User: The target is soluble guanylate cyclase 89Da (Gyc89Da) from Drosophila melanogaster.

Target sequence: MYGMLYESVQHYVQEEYGVDIWRKVCHIIDCKHNSFKTHQIYPDKLMPDIAEALSACTGESFDFCMNFFGRCFVRFFSNFGYDKMIRSTGRYFCDFLQSIDNIHLIMRFTYPKMKSPSMQLTNMDDNGAVILYRSSRTGMSKYLIGQMTEVAREFYGLEIKAYVIESQNDISGGTAGPIKLTDGPLTVIVKYRLDFD

Starting antibody Fv, with heavy (HC) and light (LC) chains each numbered sequentially: VH: EVQLVESGGGLVQPGGSLRLSCAASGFTFSKYWMHWLRQVPGKGPVWVSRIYSDGKRTNYADSVRGRFTISRDNANNTLFLQMNSLRADDTALYFCARAYRGHWYFDYWGQGTPVTVSS VL: EIVLTQSPVTLSVSPGERVTLSCRASQSVDSYLAWYQQKLGQGPRLLIYGASTKATDIPARFSGSGSETEFTLTISSLQSEDFAVYYCQQYDYWPYTFGQGTKLEIK

Modelled complex:
């Protein structure tokens, strides 16, 4: 994953839990970085490792930490101008949902080694939506739920409940225990239900 | 002058309920994380629950999860602990304590309110 | 969970004496250790955090030292108001825990 994702985690962990918590997390995971470089690739394993360490230091669940990290990335968007990109997709949250794959294509101009998921809006009604997610990464469901929930709230003033309704080839589906992030040959397929309030 | 004053403790039967209150004054309540701790005489304090500054996120010790509910009213500078399904081993002196956001030590504590759970 | 063991359990001393209280952690807590004073009928009072940093309005006679697993609280010249129970607390790893206390009483 690009350093931009880890910069967001560092920034908001320090703001929310304090600088001492971040130092402890870095000691646990043996992280030698004083800061992350925005355009540098870091191991995907680092994200769940940080979540596990943060859980050990604060008592927050692993799933909460992953959800929080998804929200951190969305809050971090203004530092890179992506808040303007999201607002340009349309008036309604479903306009954004239909545009996610195009947003990822635009981001690859700046981040050419980015491995983005495919995200397709398959159903929509007055009460919500269904997203079909395809990726080479496992264990990302809580992170993605955090991202979608925060975009809805921050950019559209919409409270949503997001959850998994079907999954294939995903290891744990965001349950308790260690998450393995792998670049296996299998495609992870997940259906998310988004209930609108 | 910083003050934290607990109230609502008392004698209750097992399975009963109590609601503790903590009145805060002399500081900007909304800048602080608030905690409940409890202490059995002759032993050190034990952490029970915390609520973050905005009142939305909470965390609980495993021994009380599902039975106790922490809440806060930032408009009236008051912290609460709703205790349900009380057990004999919940018997203790209960303290409210504050921590400045981002701090994991408690820079001010109340005087405590006693809770006794017995038949 | 990290266990903090304080020694001695009780210490009988006279005013004016130098007092040293010990706290031992079951594993390293780096310097993430706090000290509290608790008088009868009162809540604990923060004295030291970060192993050695005095809290606001704490008298100069109080000092903390140590790291990793071994920590001490020193009172350089004991005053009559210093008779109380003293607790250490670690905040390195969840759950954050307290020692069992050292009672400081008049000889």
């Amino acid at each position: 994953m690009y350093g931009m994702l880890y910069e967001s985690v560092q920034h908001y962990v320090q703001e929310e839990y304090g600088v001492d918590i971040w130092r402890k997390v870095c000691h646990i995971i043996d992280c030698k970085h004083n800061s992350f470089k925005t355009h540098q690739i870091y191991p995907d394993k680092l994200m769940p490792d940080i979540a596990e360490a943060l859980s050990a230091c604060t008592g927050e669940s692993f799933d909460f930490c992953m959800n929080f990290f998804g929200r951190c990335f969305v809050r971090f968007f203004s530092n890179f101008g992506y808040d303007k990109m999201i607002r340009s997709t349309g008036r309604y949250f479903c306009d954004f949902l239909q545009s996610i794959d195009n947003i990822h294509l635009i981001m690859r101009f700046t981040y050419p080694k980015m491995k983005s998921p495919s995200m397709q809006l398959t159903n929509m009604d007055d009460n919500g939506a269904v997203i079909l997610y395809r990726s080479s990464r496992t264990g990302m469901s809580k992170y993605l739920i955090g991202q979608m929930t925060e975009v809805a709230r921050e950019f559209y003033g919409l409270e949503i409940k997001a959850y998994v309704i079907e999954s294939q080839n995903d290891i744990s589906g965001g349950t308790a225990g260690p998450i393995k992030l792998t670049d296996g040959p299998l495609t992870v397929i997940v259906k998310y239900r988004l209930d609108f309030d | 002058e910083v003050q934290l004053v607990e109230s609502g403790g008392g004698l209750v039967q097992p399975g009963g309920s109590l609601r503790l209150s903590c009145a805060a004054s002399g500081f900007t309540f909304s800048k602080y994380w608030m905690h409940w701790l409890r202490q059995v005489p002759g032993k050190g304090p034990v952490w029970v629950s915390r609520i973050y500054s905005d009142g939305k996120r909470t965390n609980y010790a495993d021994s009380v999860r599902g039975r106790f509910t922490i809440s806060r009213d930032n408009a009236n500078n008051t912290l609460f602990l709703q205790m349900n399904s009380l057990r004999a081993d919940d018997t203790a002196l209960y303290f409210c304590a504050r921590a400045y956001r981002g701090h994991w030590y408690f820079d001010y504590w109340g005087q405590g309110t006693p809770v006794t759970v017995s038949s | 969970e990290i266990v903090l063991t304080q020694s001695p359990v009780t210490l009988s001393v006279s005013p004016g004496e130098r007092v040293t209280l010990s706290c031992r952690a079951s594993q390293s807590v780096d310097s993430y250790l706090a000290w509290y004073q608790q008088k009868l009928g009162q809540g604990p009072r923060l004295l030291i955090y970060g192993a050695s940093t005095k809290a606001t309005d704490i008298p100069a006679r109080f000092s903390g030292s140590g790291s990793e697993t071994e920590f001490t609280l020193t009172i350089s010249s004991l005053q009559s108001e210093d008779f109380a129970v003293y607790y250490c607390q670690q905040y390195d790893y969840w759950p954050y825990t307290f020692g069992q206390g050292t009672k400081l009483e008049i000889k």

Model: All structures and outcomes here are computed predictions, not measurements.

User: What does HC Trp33Lys + HC Tyr52Asn + HC Asn59Thr + LC Asp92Gln do?

Model: It is predicted to impair binding severely, so the starting design remains the current lead. Originally, HC Trp33 and HC Tyr52 rest against target Tyr17. Hydrogen bonds join HC Tyr52 to target Glu60, HC Asn59 to the target Gly59 backbone, and the LC Asp92 backbone to target Lys24. The mutant cannot be placed reliably. Losing the aromatic rings around target Tyr17 is a plausible cause, though no mutation is isolated.

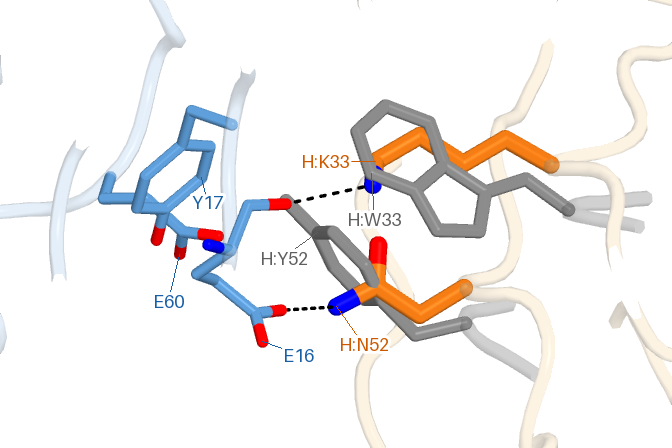
HC Tyr52Asn and HC Trp33Lys, with old side chains gray, new ones orange, and target Glu16, Tyr17 and Glu60 blue. Here and below, any dashes link polar atoms that lie close in one sampled model; the description keeps to bonds found in a majority of the models.

User: How about HC Ser53Thr + HC Arg101Lys + LC Asp30Glu + LC Lys54Arg?

Model: This is a slightly better predicted binder and becomes the current lead. HC Arg101 only grazes target Glu15 and Glu16, whereas lysine settles against Glu16. LC Asp30 has no lasting contact, but glutamate, one carbon longer, reaches target His27 to pack and hydrogen-bond. Either gain may contribute. The other two positions stay off the target.

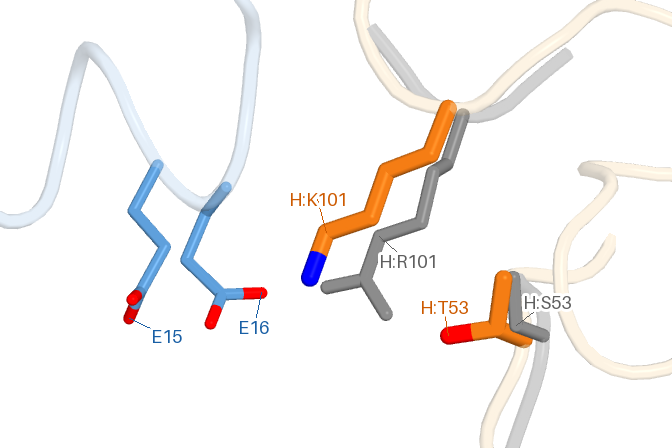
HC Arg101Lys and HC Ser53Thr, with target Glu15 and Glu16.

User: What happens with HC Thr53Ser + HC Lys56Thr + LC Glu30Asp?

Model: It underperforms in silico and is dropped. The shorter LC Asp30 loses target His27, and LC Tyr96 loses its hydrogen bond to target Lys24. Neither HC position engages the target before or after. The lost bonds might matter, but so might an indirect effect of replacing HC Lys56.

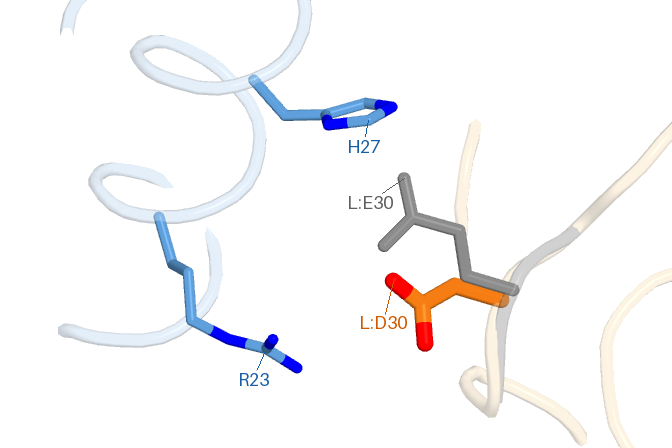
LC Glu30Asp, with target Arg23 and His27.

User: And HC Tyr52Met + HC Asn59Tyr + LC Glu30Thr + LC Trp94Tyr?

Model: The result is a far poorer predicted binder, so the current lead stands. In the lead, HC Tyr52 and HC Asn59 both hydrogen-bond to target Glu60, and LC Glu30 holds target His27. LC Trp94 lies over target Thr58 and Gly59 while bonding backbone to backbone with target Ala56. The mutant has no trustworthy pose. Methionine lacks tyrosine's hydroxyl and tyrosine covers less surface than tryptophan, so both polar and packing contacts may suffer.

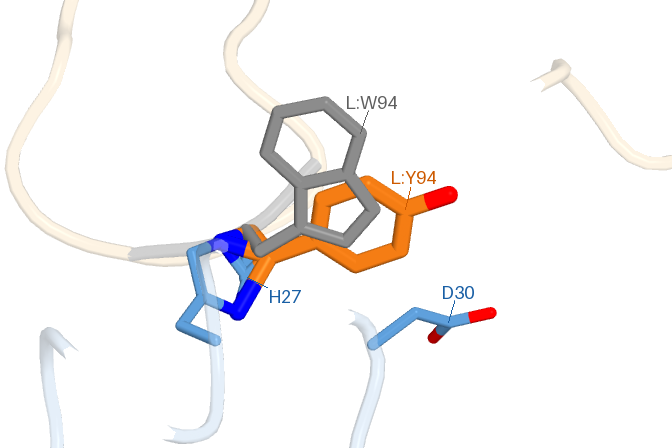
LC Trp94Tyr, with the old binder overlaid on the new pose and target His27 and Asp30 drawn.

User: What about HC Trp33Thr + LC Trp94Val + LC Tyr96Trp?

Model: This step underperforms by a wide margin in silico and is discarded. It removes the rings that meet target Tyr17, Thr58 and Gly59, along with LC Tyr96, which hydrogen-bonds to target Lys24 and the target Cys57 backbone. The new arrangement is too uncertain to read. Small branched residues probably cannot fill the tryptophans' space, while the new tryptophan may crowd a site suited to tyrosine.

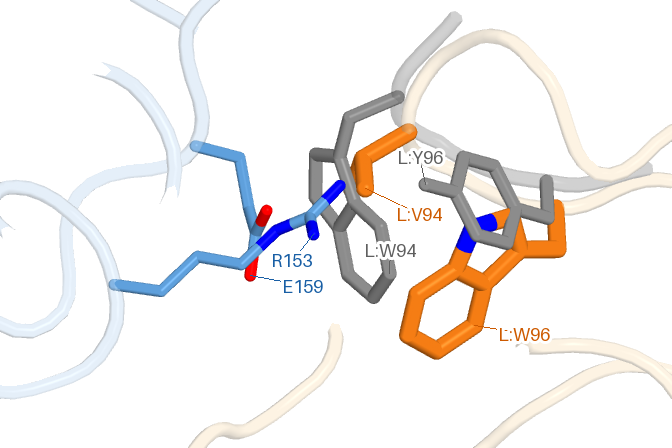
LC Trp94Val and LC Tyr96Trp, with the old binder overlaid on the new pose and target Arg153 and Glu159 drawn.

User: How does HC Thr53Ser + HC Asp54Ser + HC Ala99Ile + LC Glu30Asp fare?

Model: It is predicted to improve binding slightly and becomes the current lead. HC Tyr52 gains a hydrogen bond to target Tyr17, although the mutated HC positions have no stable target contact. The bonds from LC Glu30 to target His27 and LC Tyr96 to target Lys24 disappear again, so neither seems essential. Both reversions also occur in the third step, which suggests the difference lies with HC Ser54, HC Ile99 or keeping HC Lys56.

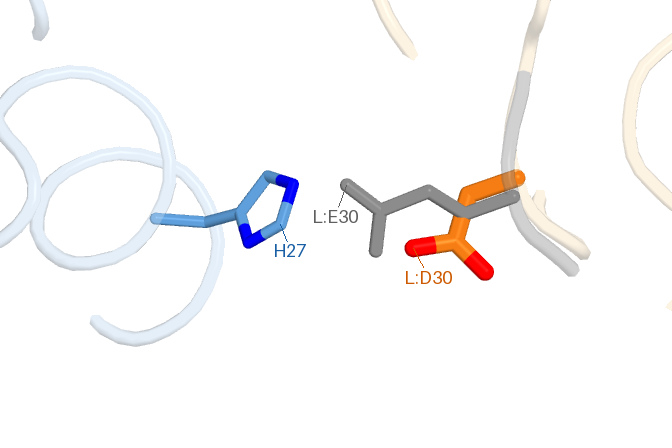
LC Glu30Asp, with target His27.

User: What comes of HC Trp33Tyr + HC Tyr52His?

Model: The pair makes a much poorer predicted binder and is not kept. In the current lead, HC Trp33 touches target Tyr17, while HC Tyr52 packs against target Glu16 and Tyr17 and hydrogen-bonds to target Tyr17 and Glu60. No dependable pose emerges for the mutant. Both replacements are aromatic, so ring size or hydrogen-bond geometry probably matters at one or both positions.

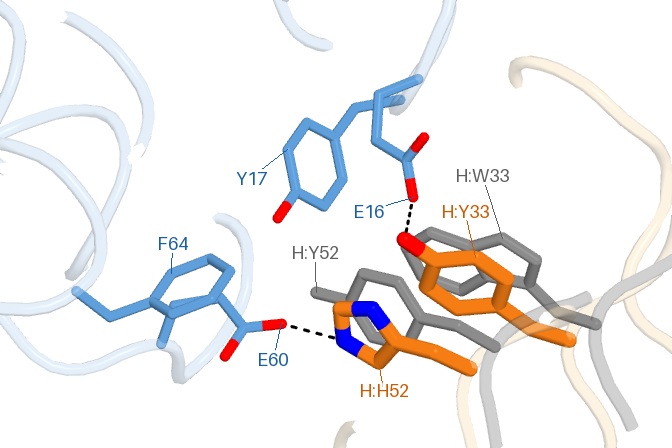
HC Tyr52His and HC Trp33Tyr, with target Glu16, Tyr17, Glu60 and Phe64.

User: And HC Ile99Val + LC Gln89Leu?

Model: It outperforms the current lead in silico and replaces it. Neither position holds the target before or after, and HC Tyr52 loses its hydrogen bond to target Tyr17, so the contacts do not explain the gain. Better packing within the antibody is one possibility.

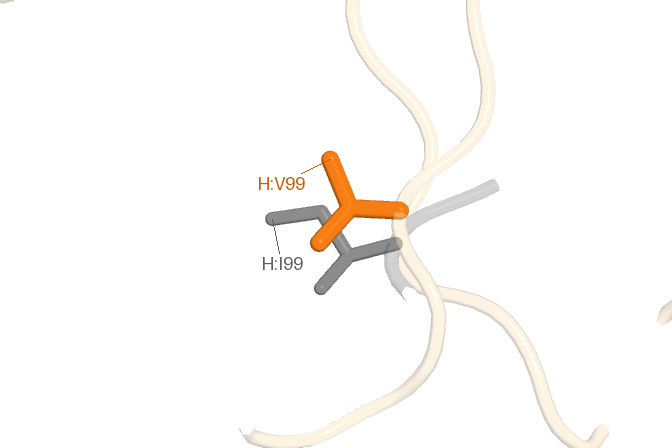
HC Ile99Val, with no target residue near enough to draw.

User: What does HC His35Tyr + LC Leu89Gln do?

Model: Predicted binding is about the same, and the current lead stays. Old and new residues alike lack steady target contacts. Elsewhere, HC Tyr52 regains its bond to target Tyr17, HC Arg57 meets target Glu60, and HC Lys101 forms a salt bridge with target Glu16, all without net benefit.

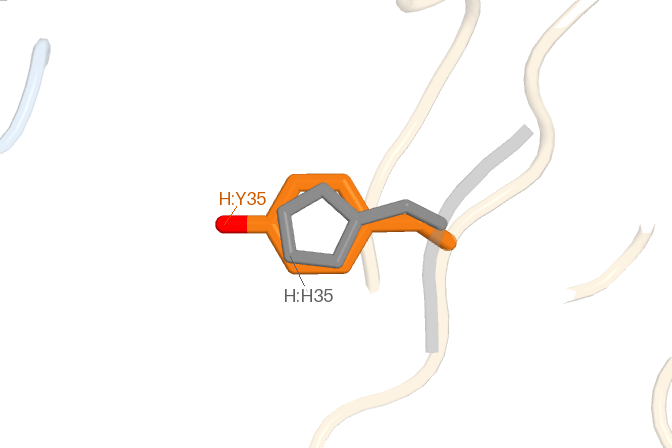
HC His35Tyr, with no target residue within drawing range.

User: How about LC Ser31Asn + LC Leu89Gln?

Model: This is predicted to impair binding slightly and is set aside. Neither position engages the target in either form, although the salt bridge from HC Lys101 to target Glu16 appears again. Neither step restoring LC Gln89 helps, which hints that leucine is useful there, but it never changes alone.

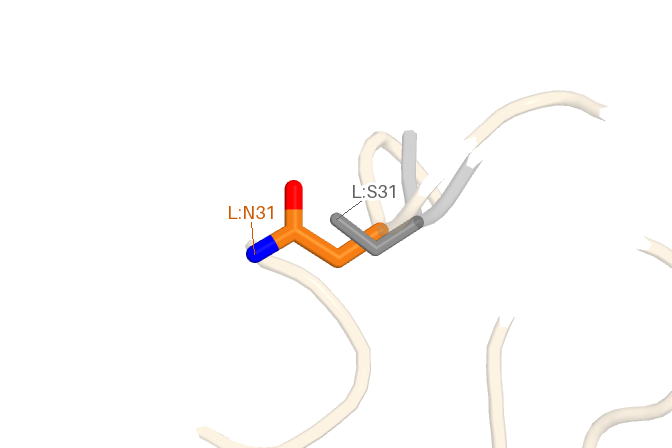
LC Ser31Asn, with no target residue close enough to show.

User: What happens with HC Lys31Ser + HC Ser53Pro + LC Gly50Lys?

Model: It roughly ties in silico, leaving the current lead in place. None of these positions has a lasting target contact before or after. HC Tyr52 gains contacts with target Glu16 and Tyr17, as does HC Arg57 with target Glu60. Meanwhile HC Lys101, HC Trp104 and LC Tyr32 lose their packing against target Glu16, Thr58 and Asp20, respectively. These shifts may cancel.

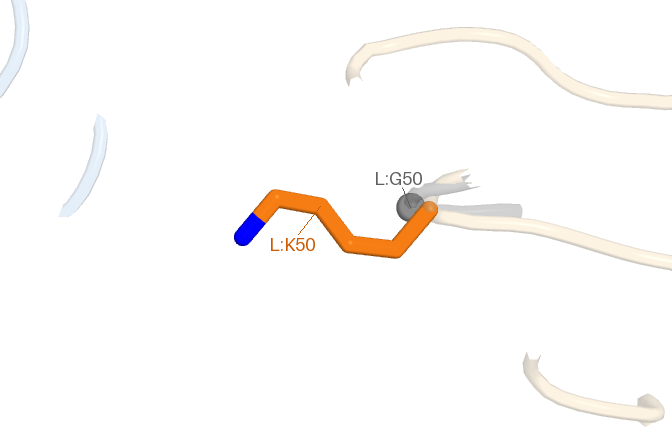
LC Gly50Lys, with no target residue near enough to draw.

User: And HC Lys31Ser + HC Lys101Pro + LC Gly50Lys + LC Tyr93Phe?

Model: A slightly better predicted binder results, and it becomes the current lead. LC Phe93 keeps tyrosine's packing against target Ile28 and Ala56, a nonpolar patch that seems not to need the hydroxyl. LC Lys50 now brushes the oppositely charged target Asp20, while HC position 31 stays off the target. HC Pro101 gives up target Glu16, and HC Trp33 no longer rests on target Tyr17. Proline might compensate by stiffening its loop, but no single mutation can take the credit.

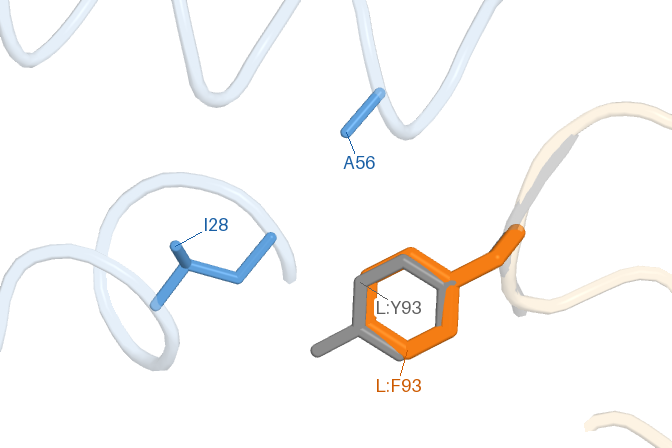
LC Tyr93Phe, with target Ile28 and Ala56.

User: What about HC Ser31Lys + HC Tyr100Thr?

Model: Predicted binding is essentially unchanged, so the current lead is retained. Neither position makes a stable target contact with either residue, which may explain the tolerance for changes in charge and size.

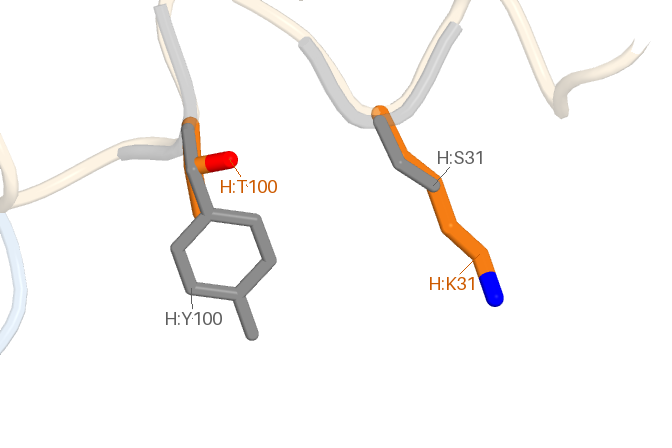
HC Ser31Lys and HC Tyr100Thr, with no target residue within drawing range.

User: How does HC Thr58Ile + HC Pro101Lys fare?

Model: It underperforms slightly in silico and is not adopted. HC Lys101 restores the packing against target Glu16 that proline lacks, and HC position 58 remains off the target. The contacts do not account for the decline, which could come from either mutation.

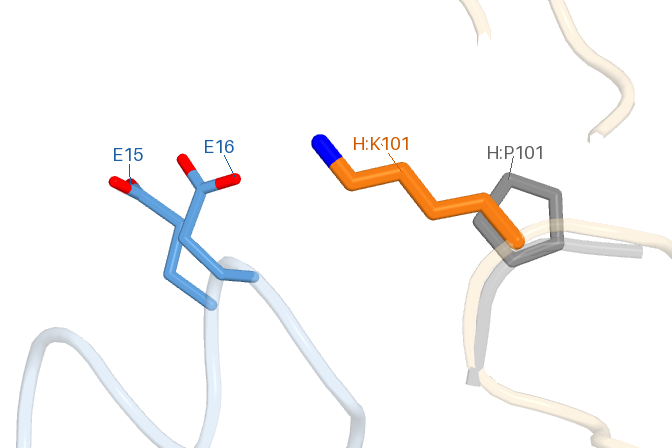
HC Pro101Lys, with target Glu15 and Glu16.

User: Which design is best overall?

Model: The lead from the twelfth step is a far better predicted binder than the start, with moderate confidence in its modelled interface. It carries HC Lys31Ser + HC Asp54Ser + HC Ala99Val + HC Arg101Pro + LC Gly50Lys + LC Lys54Arg + LC Gln89Leu + LC Tyr93Phe.

Its sequence: VH: EVQLVESGGGLVQPGGSLRLSCAASGFTFSSYWMHWLRQVPGKGPVWVSRIYSSGKRTNYADSVRGRFTISRDNANNTLFLQMNSLRADDTALYFCARVYPGHWYFDYWGQGTPVTVSS VL: EIVLTQSPVTLSVSPGERVTLSCRASQSVDSYLAWYQQKLGQGPRLLIYKASTRATDIPARFSGSGSETEFTLTISSLQSEDFAVYYCLQYDFWPYTFGQGTKLEIK

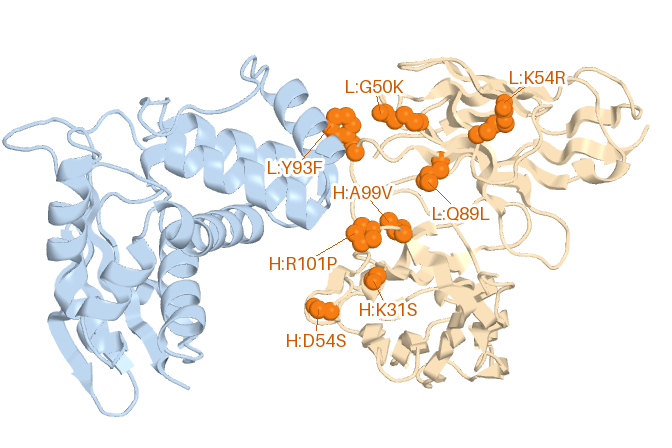
The final complex, with the target pale blue, the binder pale orange and side chains that differ from the start as orange spheres.

User: What does this target want from a binder?

Model: The predictions favor aromatic packing supported by polar contacts. HC Tyr52 and HC Trp104 cover target Tyr17, with the tryptophan also reaching target Ile21 and Thr58. LC Trp94 lies over target Thr58 and Gly59, LC Phe93 meets target Ile28 and Ala56, and LC Tyr32 rests against target Asp20 and Lys24.

Target Glu60 takes positive charges from HC Arg50 and HC Arg57, and hydrogen bonds from HC Tyr52 and HC Asn59. LC Tyr96 bonds to the target Cys57 backbone. LC Tyr91 and LC Asp92 hold target Lys24 through their backbones, so loop shape probably matters there.

The predicted gains come from combinations that keep this core and vary its surroundings, notably the hydrophobic pair HC Val99 and LC Leu89. Extra contacts with target Glu16 or His27 are not reliably rewarded. Above all, the predictions favor leaving HC Trp33, HC Tyr52, LC Trp94 and LC Tyr96 intact: none is tested alone, but every step replacing two or more of them is a far poorer predicted binder, even with other aromatic rings in their place.